The target was a YlbF family regulator: MASVYELARNLGEELKNTPQVMELMSAKKAYEESPEIAAAVEEYTRLHQEFEAKMQKGGISAEEQKAFSEDMAKRGEEIRNNKIAADLFAAEMNFNNFMNSIFTIVTSTLTGEEPAESGCSPSACASCGGGCH

The starting antibody Fv, with heavy chain (HC) and light chain (LC) each numbered sequentially: VH: QVQLVQSGAEVKKPGSSVKVSCKASGGFFPNYFMHWVRQAPGQGLEYLGYIDLYNGNTNYNEKFKGRVTITADKSTSTAYMELSSLRSEDTAVYYCARGGHFIPFDGFEYWGQGTMVTVSS VL: DVVMTQSPLSLPVTLGQPASISCRSSQSLQSSTFGTYLYWFQQRPGQSPRRLIYKVSNRASGVPDRFSGSGSGTDFTLKISRVEAEDVGVYYCMQSLQFPFTFGQGTKLEIK

Folding the sequences together gives this model.
């Protein structure tokens, strides 16, 4: 007899073969193998933390805040336009949405309530207000 | 100093629409995410959706079933939230909040002052 | 949707005493790539929400060090080491990892 825990473990094994998990693992590997983009994200994070520390102490001029904001916007744009970073961000979001869909199936089965939009297609997402799960 | 200044309070009838503006000043507008959150009187916070100010892409909470539309105008550093087919349950203070630079998960550092929208017949 | 559950919902505290607020999510908020996007906000009477804590434990700019956040997975805590009169208000946790982003019900902190 399969226990609830065995069924959960089996689900985990099947999830490994889904496009959402495979694409996430592939995107993570590509990111790990790309030291330039990882360094850019790390530098962005460091600069942001450094600037917040300066703002907490006070004494930041309007000119300094503007220059920092412009620099961070440029750095952010370079990161988001990098294909490896963009693919990772998209894959993480797709994975999170997919797991939420799995959880919704489990909870609706417990309550006996059918999901309202269980088959929401990409073409139907505009009518769903962009919140497809 | 970054500020988000929202449009003034509105009184609306059921079935109509409202469009709330959120003007950013004192900082760089493009390449941020902008979030919209509401709070019914005496109630908690409820998330509506976001816009990526860089490319205009949006994501909306399905609860609103296509009634919410979020847009932006880079030339005026202003984001907009429009809620249509208004119901009395939509009576709330509507807030904008600035997100991060490249993912929607980050930010929420700056909040607008809120816009009271009252829906009554 | 991820359900965020706060306790207590009402928190009367004597001035100078500690306060602790719990937030539990219906799903894990951990992401190995982006960290754990769990936030705490303070809303003083008649004001907009103010970010206190981002990514579980990082204090926002201008937030006193008597505020601290901790937790992992599904269980998170906001602590105020010594409550001051200005701390009166409603405190919300929020997750921003899974869309739609969701808030806890709020915890009303009052001086008794």
């Amino acid at each position: 007899m399969a226990s609830v825990y065995e069924l959960a473990r089996n689900l985990g094994e099947e999830l490994k073969n889904t496009p959402q998990v495979m694409e996430l693992m592939s995107a993570k590997k590509a990111y790990e193998e790309s030291p330039e983009i990882a360094a850019a994200v790390e530098e962005y994070t460091r600069l942001h933390q450094e600037f917040e520390a300066k703002m907490q102490k006070g004494g930041i001029s309007a000119e300094e805040q503007k220059a920092f904001s412009e620099d961070m916007a440029k750095r952010g744009e370079e990161i988001r336009n990098n294909k490896i970073a963009a693919d990772l961000f998209a894959a993480e979001m797709n994975f999170n949405n997919f797991m939420n869909s799995i959880f919704t199936i489990v909870t609706s089965t417990l309550t006996g309530e059918e999901p309202a939009e269980s088959g929401c297609s990409p073409s139907a997402c505009a009518s769903c207000g962009g919140g497809c799960h | 100093q970054v500020q988000l200044v929202q449009s003034g309070a509105e009184v609306k009838k059921p079935g109509s629409s409202v469009k709330v503006s959120c003007k950013a000043s004192g900082g760089f507008f493009p390449n941020y995410f902008m979030h919209w959150v509401r709070q019914a009187p005496g109630q908690g916070l409820e998330y509506l959706g976001y816009i990526d100010l860089y490319n205009g892409n949006t994501n909306y909470n399905e609860k609103f079933k296509g009634r919410v539309t979020i847009t932006a105008d880079k030339s005026t550093s202003t984001a907009y939230m429009e809620l249509s087919s208004l119901r009395s349950e939509d009576t709330a203070v509507y807030y904008c909040a600035r997100g991060g630079h490249f993912i929607p998960f980050d930010g929420f550092e700056y909040w607008g002052q809120g816009t009271m929208v009252t829906v009554s017949s | 949707d991820v359900v965020m559950t706060q306790s207590p919902l009402s928190l009367p505290v004597t001035l100078g005493q500690p306060a602790s607020i719990s937030c539990r999510s219906s799903q894990s908020l951990q992401s190995s790539t982006f960290g754990t996007y769990l936030y705490w906000f303070q809303q003083r009477p008649g004001q907009s929400p103010r970010r206190l804590i981002y990514k579980v434990s990082n204090r926002a700019s201008g937030v006193p060090d008597r505020f601290s956040g901790s937790g992992s997975g599904t269980d998170f805590t906001l602590k105020i080491s010594r409550v001051e009169a200005e701390d009166v208000g409603v405190y919300y946790c929020m997750q921003s990892l899974q869309f739609p982003f969701t808030f806890g019900q709020g915890t009303k902190l009052e001086i008794k």

All structures and effects described here were computed predictions, and none was checked by experiment.

Trial 1, LC S61I, increased predicted affinity. The CDR-L2 serine had only grazed target Q56, whereas isoleucine, in a shifted pose, rested against target E52 and Q56, probably covering the nonpolar stems of their side chains. This variant became the baseline, the best design so far.

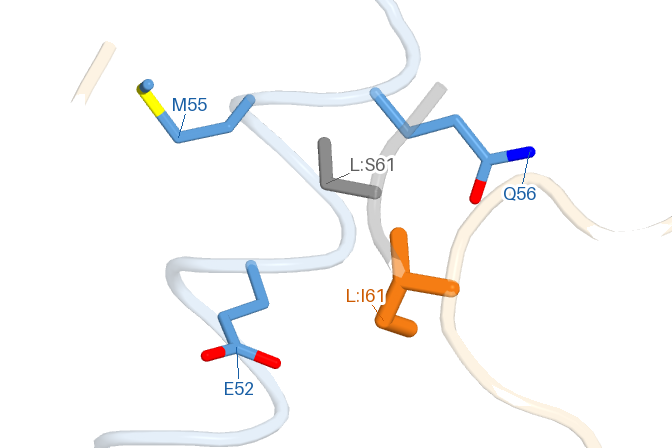
LC S61I beside target E52, M55 and Q56, with the old side chain gray, the new one orange and target residues blue. The close-ups each come from a single predicted structure, whose polar contacts are dashed; the text counts only contacts that most of the models share.

Trial 2, HC F28Y + LC T33S + LC I61S, was predicted to be harmless but brought no gain, so the baseline stayed. HC Y28 reached target A73, and LC S33 traded contact with target L88 for a hydrogen bond to K28. LC S61 hydrogen-bonded to target Q56. The other swaps may have offset the loss of isoleucine's packing.

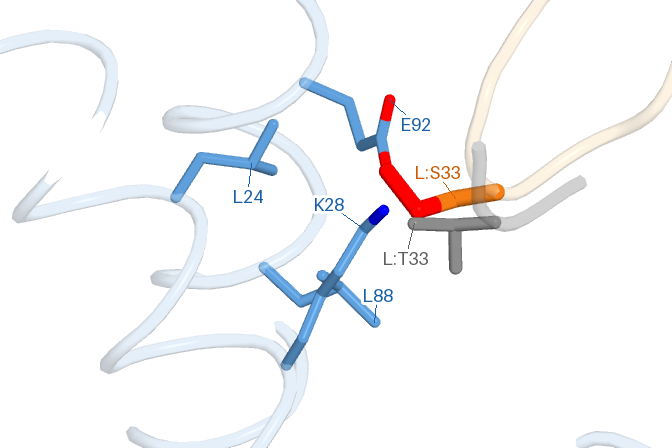
LC T33S near target K28, L88 and E92.

In trial 3, HC E109S + LC Q27M + LC F34Y, predicted affinity decreased sharply. HC E109 had sat near the like-charged target E52, LC Q27 against target F103, and LC F34 against target L88, F89 and E92. The variant could not be placed reliably, leaving the cause unresolved.

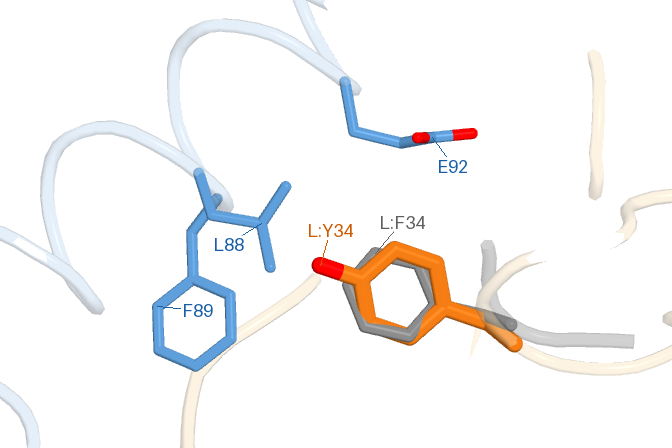
LC F34Y overlaid on the baseline pose, with target L88, F89 and E92.

Trial 4, HC F28Y + HC H101Y + LC T33S, was predicted to be harmful. In CDR-H3, H101 had hydrogen-bonded to target Y44 and leaned on H48. Tyrosine lost both interactions, lying against target Y44 and M72 in a shifted pose, while HC Y28 and LC S33 made only glancing contacts. Trial 2 had tolerated those two swaps, making HC Y101 the likeliest cause, though it was not isolated.

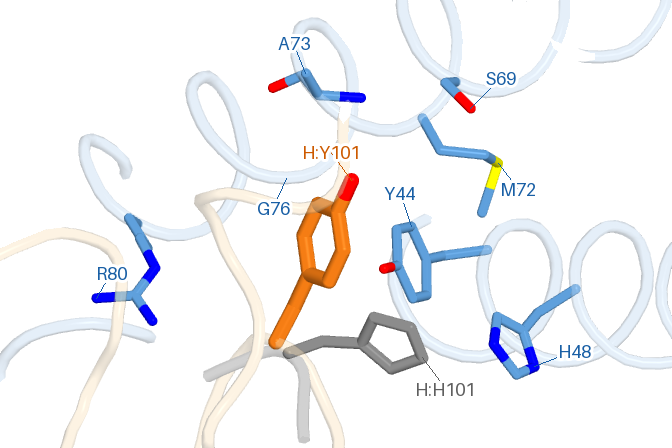
HC H101Y among target Y44, H48, M72 and R80.

With HC Y54F + HC F102R + LC S32G, trial 5 saw a large decrease in predicted affinity. HC F102 had nestled among target Y44, G76, I79, R80 and F89, a largely nonpolar pocket whose own arginine would plausibly repel another. HC Y54F also removed the hydroxyl available to bond with target N81. No dependable pose emerged to separate these effects.

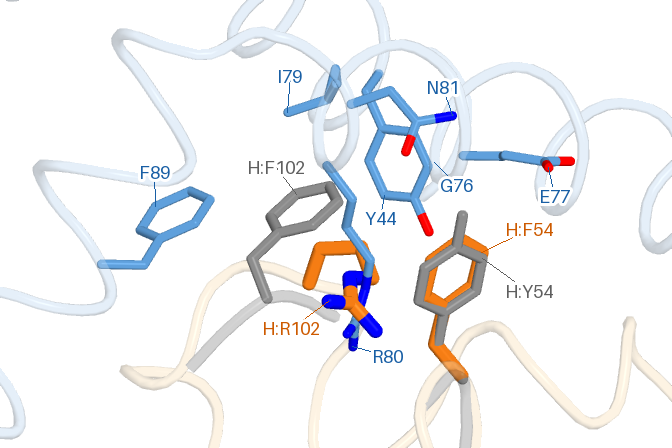
HC F102R + HC Y54F overlaid on the baseline pose, with target Y44, R80, N81 and F89.

Trial 6, HC G27T + HC Y50W + HC D52I, was predicted to be very harmful. HC G27 and Y50 had only skimmed the target, but HC D52 had formed a salt bridge with target R80. Losing that charge or adding bulk may have mattered, but the new contacts were uncertain.

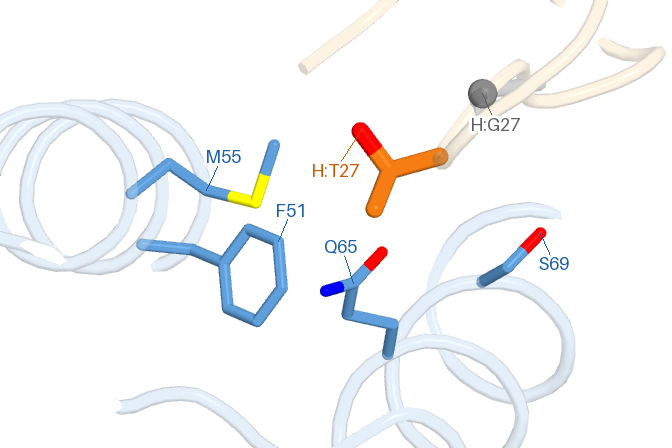
HC G27T near target F51, M55, Q65 and S69.

LC S32R alone decreased predicted affinity in trial 7. The CDR-L1 serine had made a backbone hydrogen bond with target K28. Arginine gave no trustworthy pose, perhaps because it brought a positive charge close to that lysine.

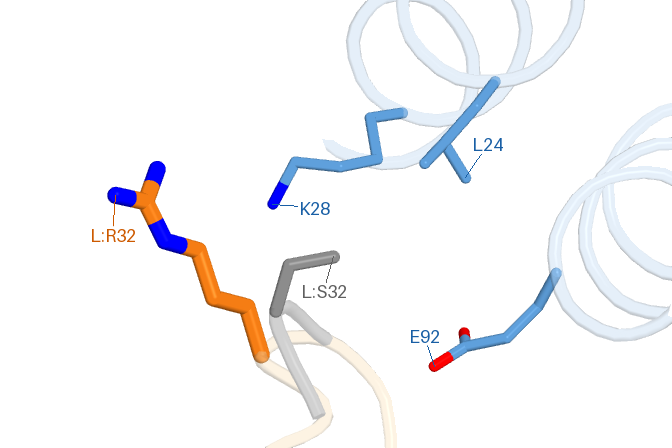
LC S32R beside target L24, K28 and E92.

Trial 8, LC S32G + LC T33V + LC L97D, left predicted affinity about level and was not kept. LC G32 lost the backbone bond with target K28. LC V33 gave up a hydrogen bond to target E92 but lay against K28, Y31 and L88, while LC D97 replaced packing on target N96 with a backbone bond. Gains and losses apparently balanced.

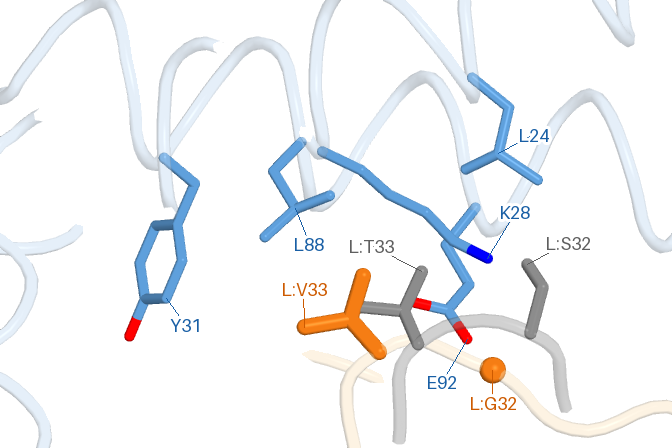
LC T33V + LC S32G near target K28, Y31, L88 and E92.

Trial 9 combined HC Y32W + HC F102I + LC S32D, and predicted affinity decreased steeply. Isoleucine kept HC position 102 nonpolar but removed the ring that had met target Y44 and F89, so aromatic shape may matter there. Without a reliable pose, the tryptophan near target H48 and the aspartate near target K28 also remained possible causes.

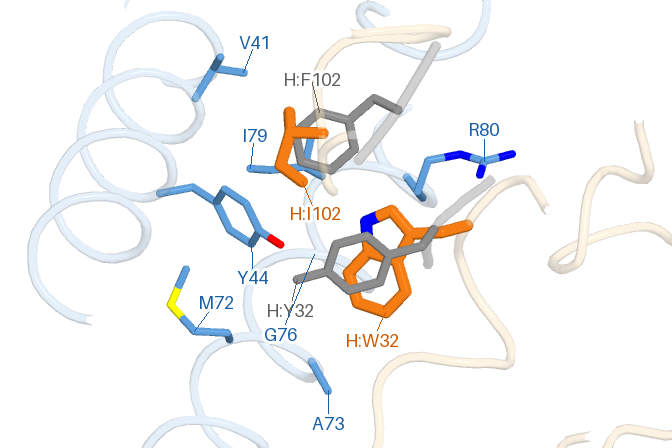
HC F102I + HC Y32W with target Y44, M72, I79 and R80.

HC F28K + HC F33Q + LC S31Y was predicted to be strongly harmful in trial 10. The two CDR-H1 phenylalanines had lightly brushed target S69 and R80, and LC S31 had hydrogen-bonded to target E92. Tyrosine may have been too bulky to keep that bond, but the complex was too uncertain to tell.

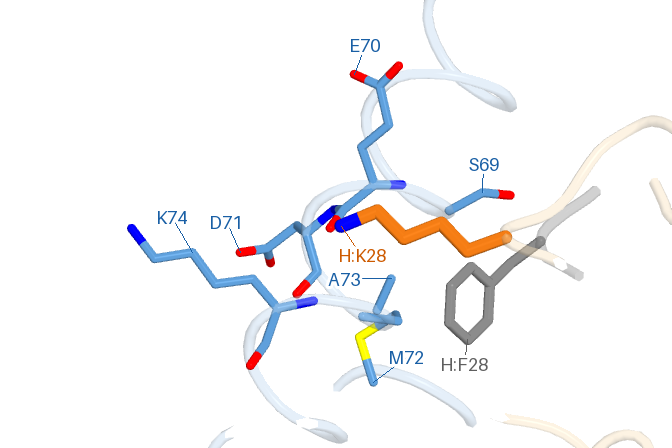
HC F28K overlaid on the baseline pose, with target S69, M72 and A73.

Trial 11, HC F28Y + LC S32L + LC Y37R, was predicted to be helpful and became the baseline. LC L32 kept the backbone bond with target K28 and added nonpolar contact with L24 and F95. LC R37 formed a salt bridge with target E92, where tyrosine had lacked a steady partner, and HC Y28 settled against target A73. As the pose moved, HC N31 gained hydrogen bonds to target Y44 and the M72 backbone, while HC D52 lost its bridge to target R80. Both packing and charge pairing plausibly contributed.

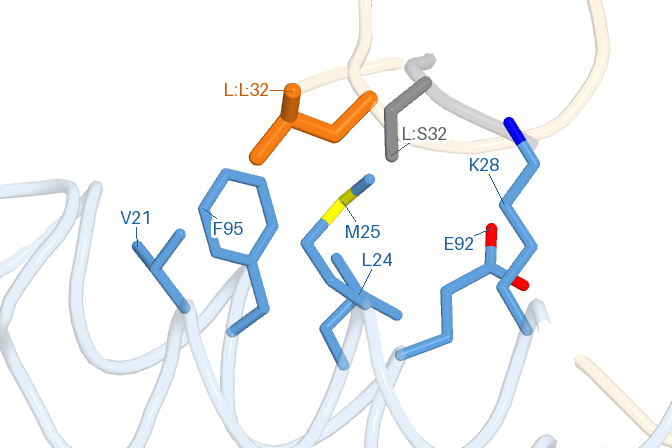
LC S32L among target L24, K28 and F95.

In trial 12, the single swap HC H101F greatly decreased predicted affinity. In this baseline, histidine had both touched and hydrogen-bonded to target Y44 and H48. Phenylalanine, lacking ring nitrogens, retained only the packing against Y44. Contacts elsewhere rearranged, and the restored bridge from HC D52 to target R80 apparently could not compensate.

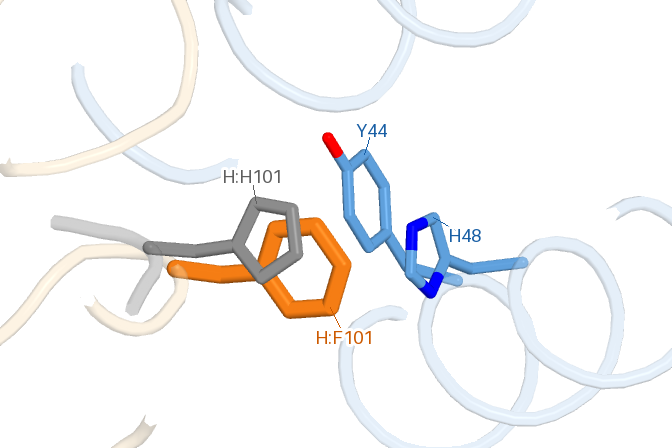
HC H101F beside target Y44 and H48.

Trial 13, HC Y54K + HC R98H + HC F105Q, was predicted to be severely harmful. HC K54 paired with target E77 but no longer lay against R80. HC H98 lost arginine's salt bridge to target E52, and HC Q105 scarcely reached target M93, where phenylalanine had covered E92, M93 and N96. The pose shifted, and these losses probably outweighed the new charge pair.

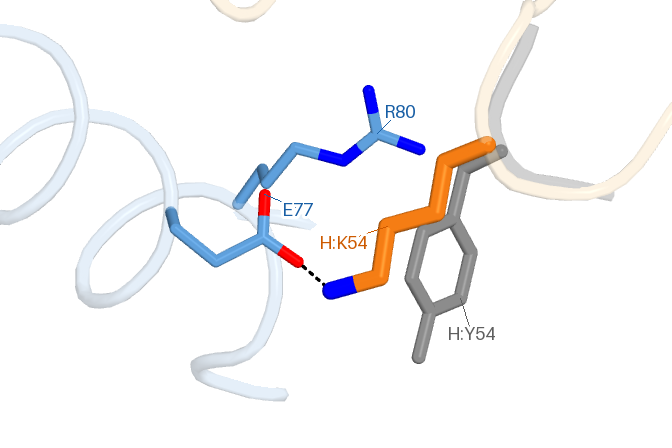
HC Y54K with target E77 and R80, the old binder overlaid on the new pose.

For trial 14, HC H101F + HC I103R + LC F99L, predicted affinity increased, and all three swaps entered the baseline. HC I103 had rested on target F89, whereas arginine formed a salt bridge with target E92. LC L99 kept a backbone bond with target N100, added one with N96, and fitted against M93 and N96. HC F101 again lacked histidine's hydrogen bonds, but the shifted pose set it against target I79 as well as Y44. Given trial 12, its companions seemed either to accommodate the phenylalanine or to outweigh its cost.

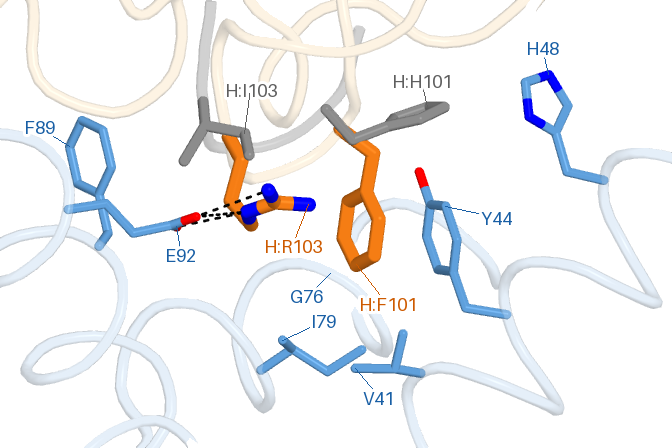
HC H101F + HC I103R among target Y44, I79, F89 and E92.

Trial 15, HC P30G, was predicted to be helpful and was kept. Neither residue touched the target steadily, so direct contacts did not explain the gain. Replacing rigid proline with flexible glycine may have let CDR-H1 resettle: in the new pose, HC G27 made a backbone hydrogen bond with target Q65, and HC Y28 regained target A73.

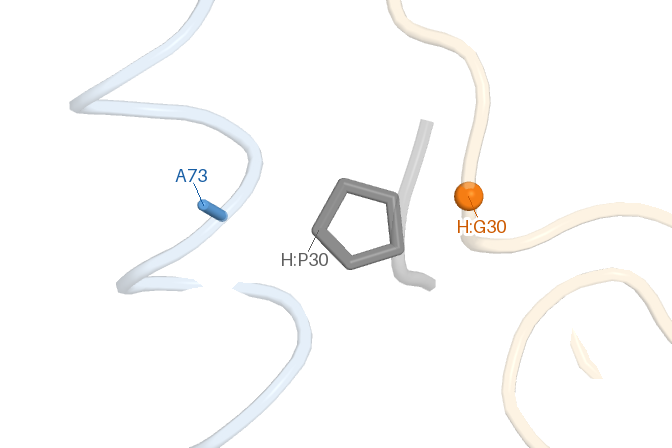
HC P30G near target A73.

The best variant carried HC F28Y + HC P30G + HC H101F + HC I103R + LC S32L + LC Y37R + LC S61I + LC F99L. Its interface was confidently modelled, and its predicted affinity was far above that of the start.

Its sequence was: VH: QVQLVQSGAEVKKPGSSVKVSCKASGGYFGNYFMHWVRQAPGQGLEYLGYIDLYNGNTNYNEKFKGRVTITADKSTSTAYMELSSLRSEDTAVYYCARGGFFRPFDGFEYWGQGTMVTVSS VL: DVVMTQSPLSLPVTLGQPASISCRSSQSLQSLTFGTRLYWFQQRPGQSPRRLIYKVSNRAIGVPDRFSGSGSGTDFTLKISRVEAEDVGVYYCMQSLQLPFTFGQGTKLEIK

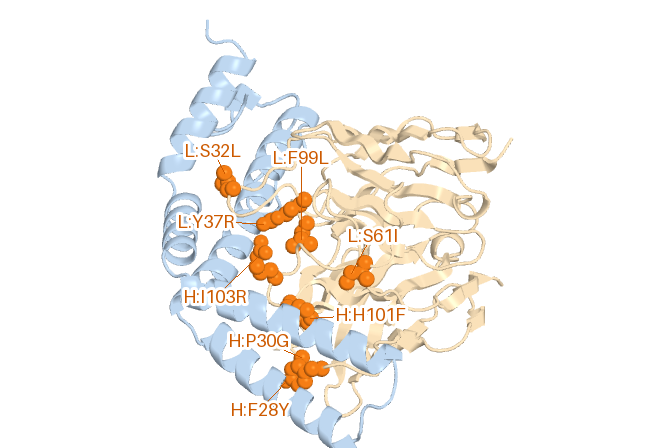
The final complex, with the target pale blue, the binder pale orange and side chains differing from the start as orange spheres.

Overall, the predictions favored an aromatic CDR-H3 core, with HC F102 among target Y44, I79 and F89, and HC F105 over target M93. They favored arginines facing acidic residues: HC R103 and LC R37 at target E92, and HC R98 at target E52. Around these, the preferred design placed nonpolar LC L32 on target L24 and F95, LC L99 on target N96, HC Y54 along target E77 and R80, and HC Y28 on target A73, with glycine at HC position 30.

The predictions disfavored arginine at LC position 32, and replacing HC H101 with a larger ring, except for phenylalanine alongside HC I103R + LC F99L. They also argued against replacing HC F102, F105 or R98, although that evidence came only from combined swaps.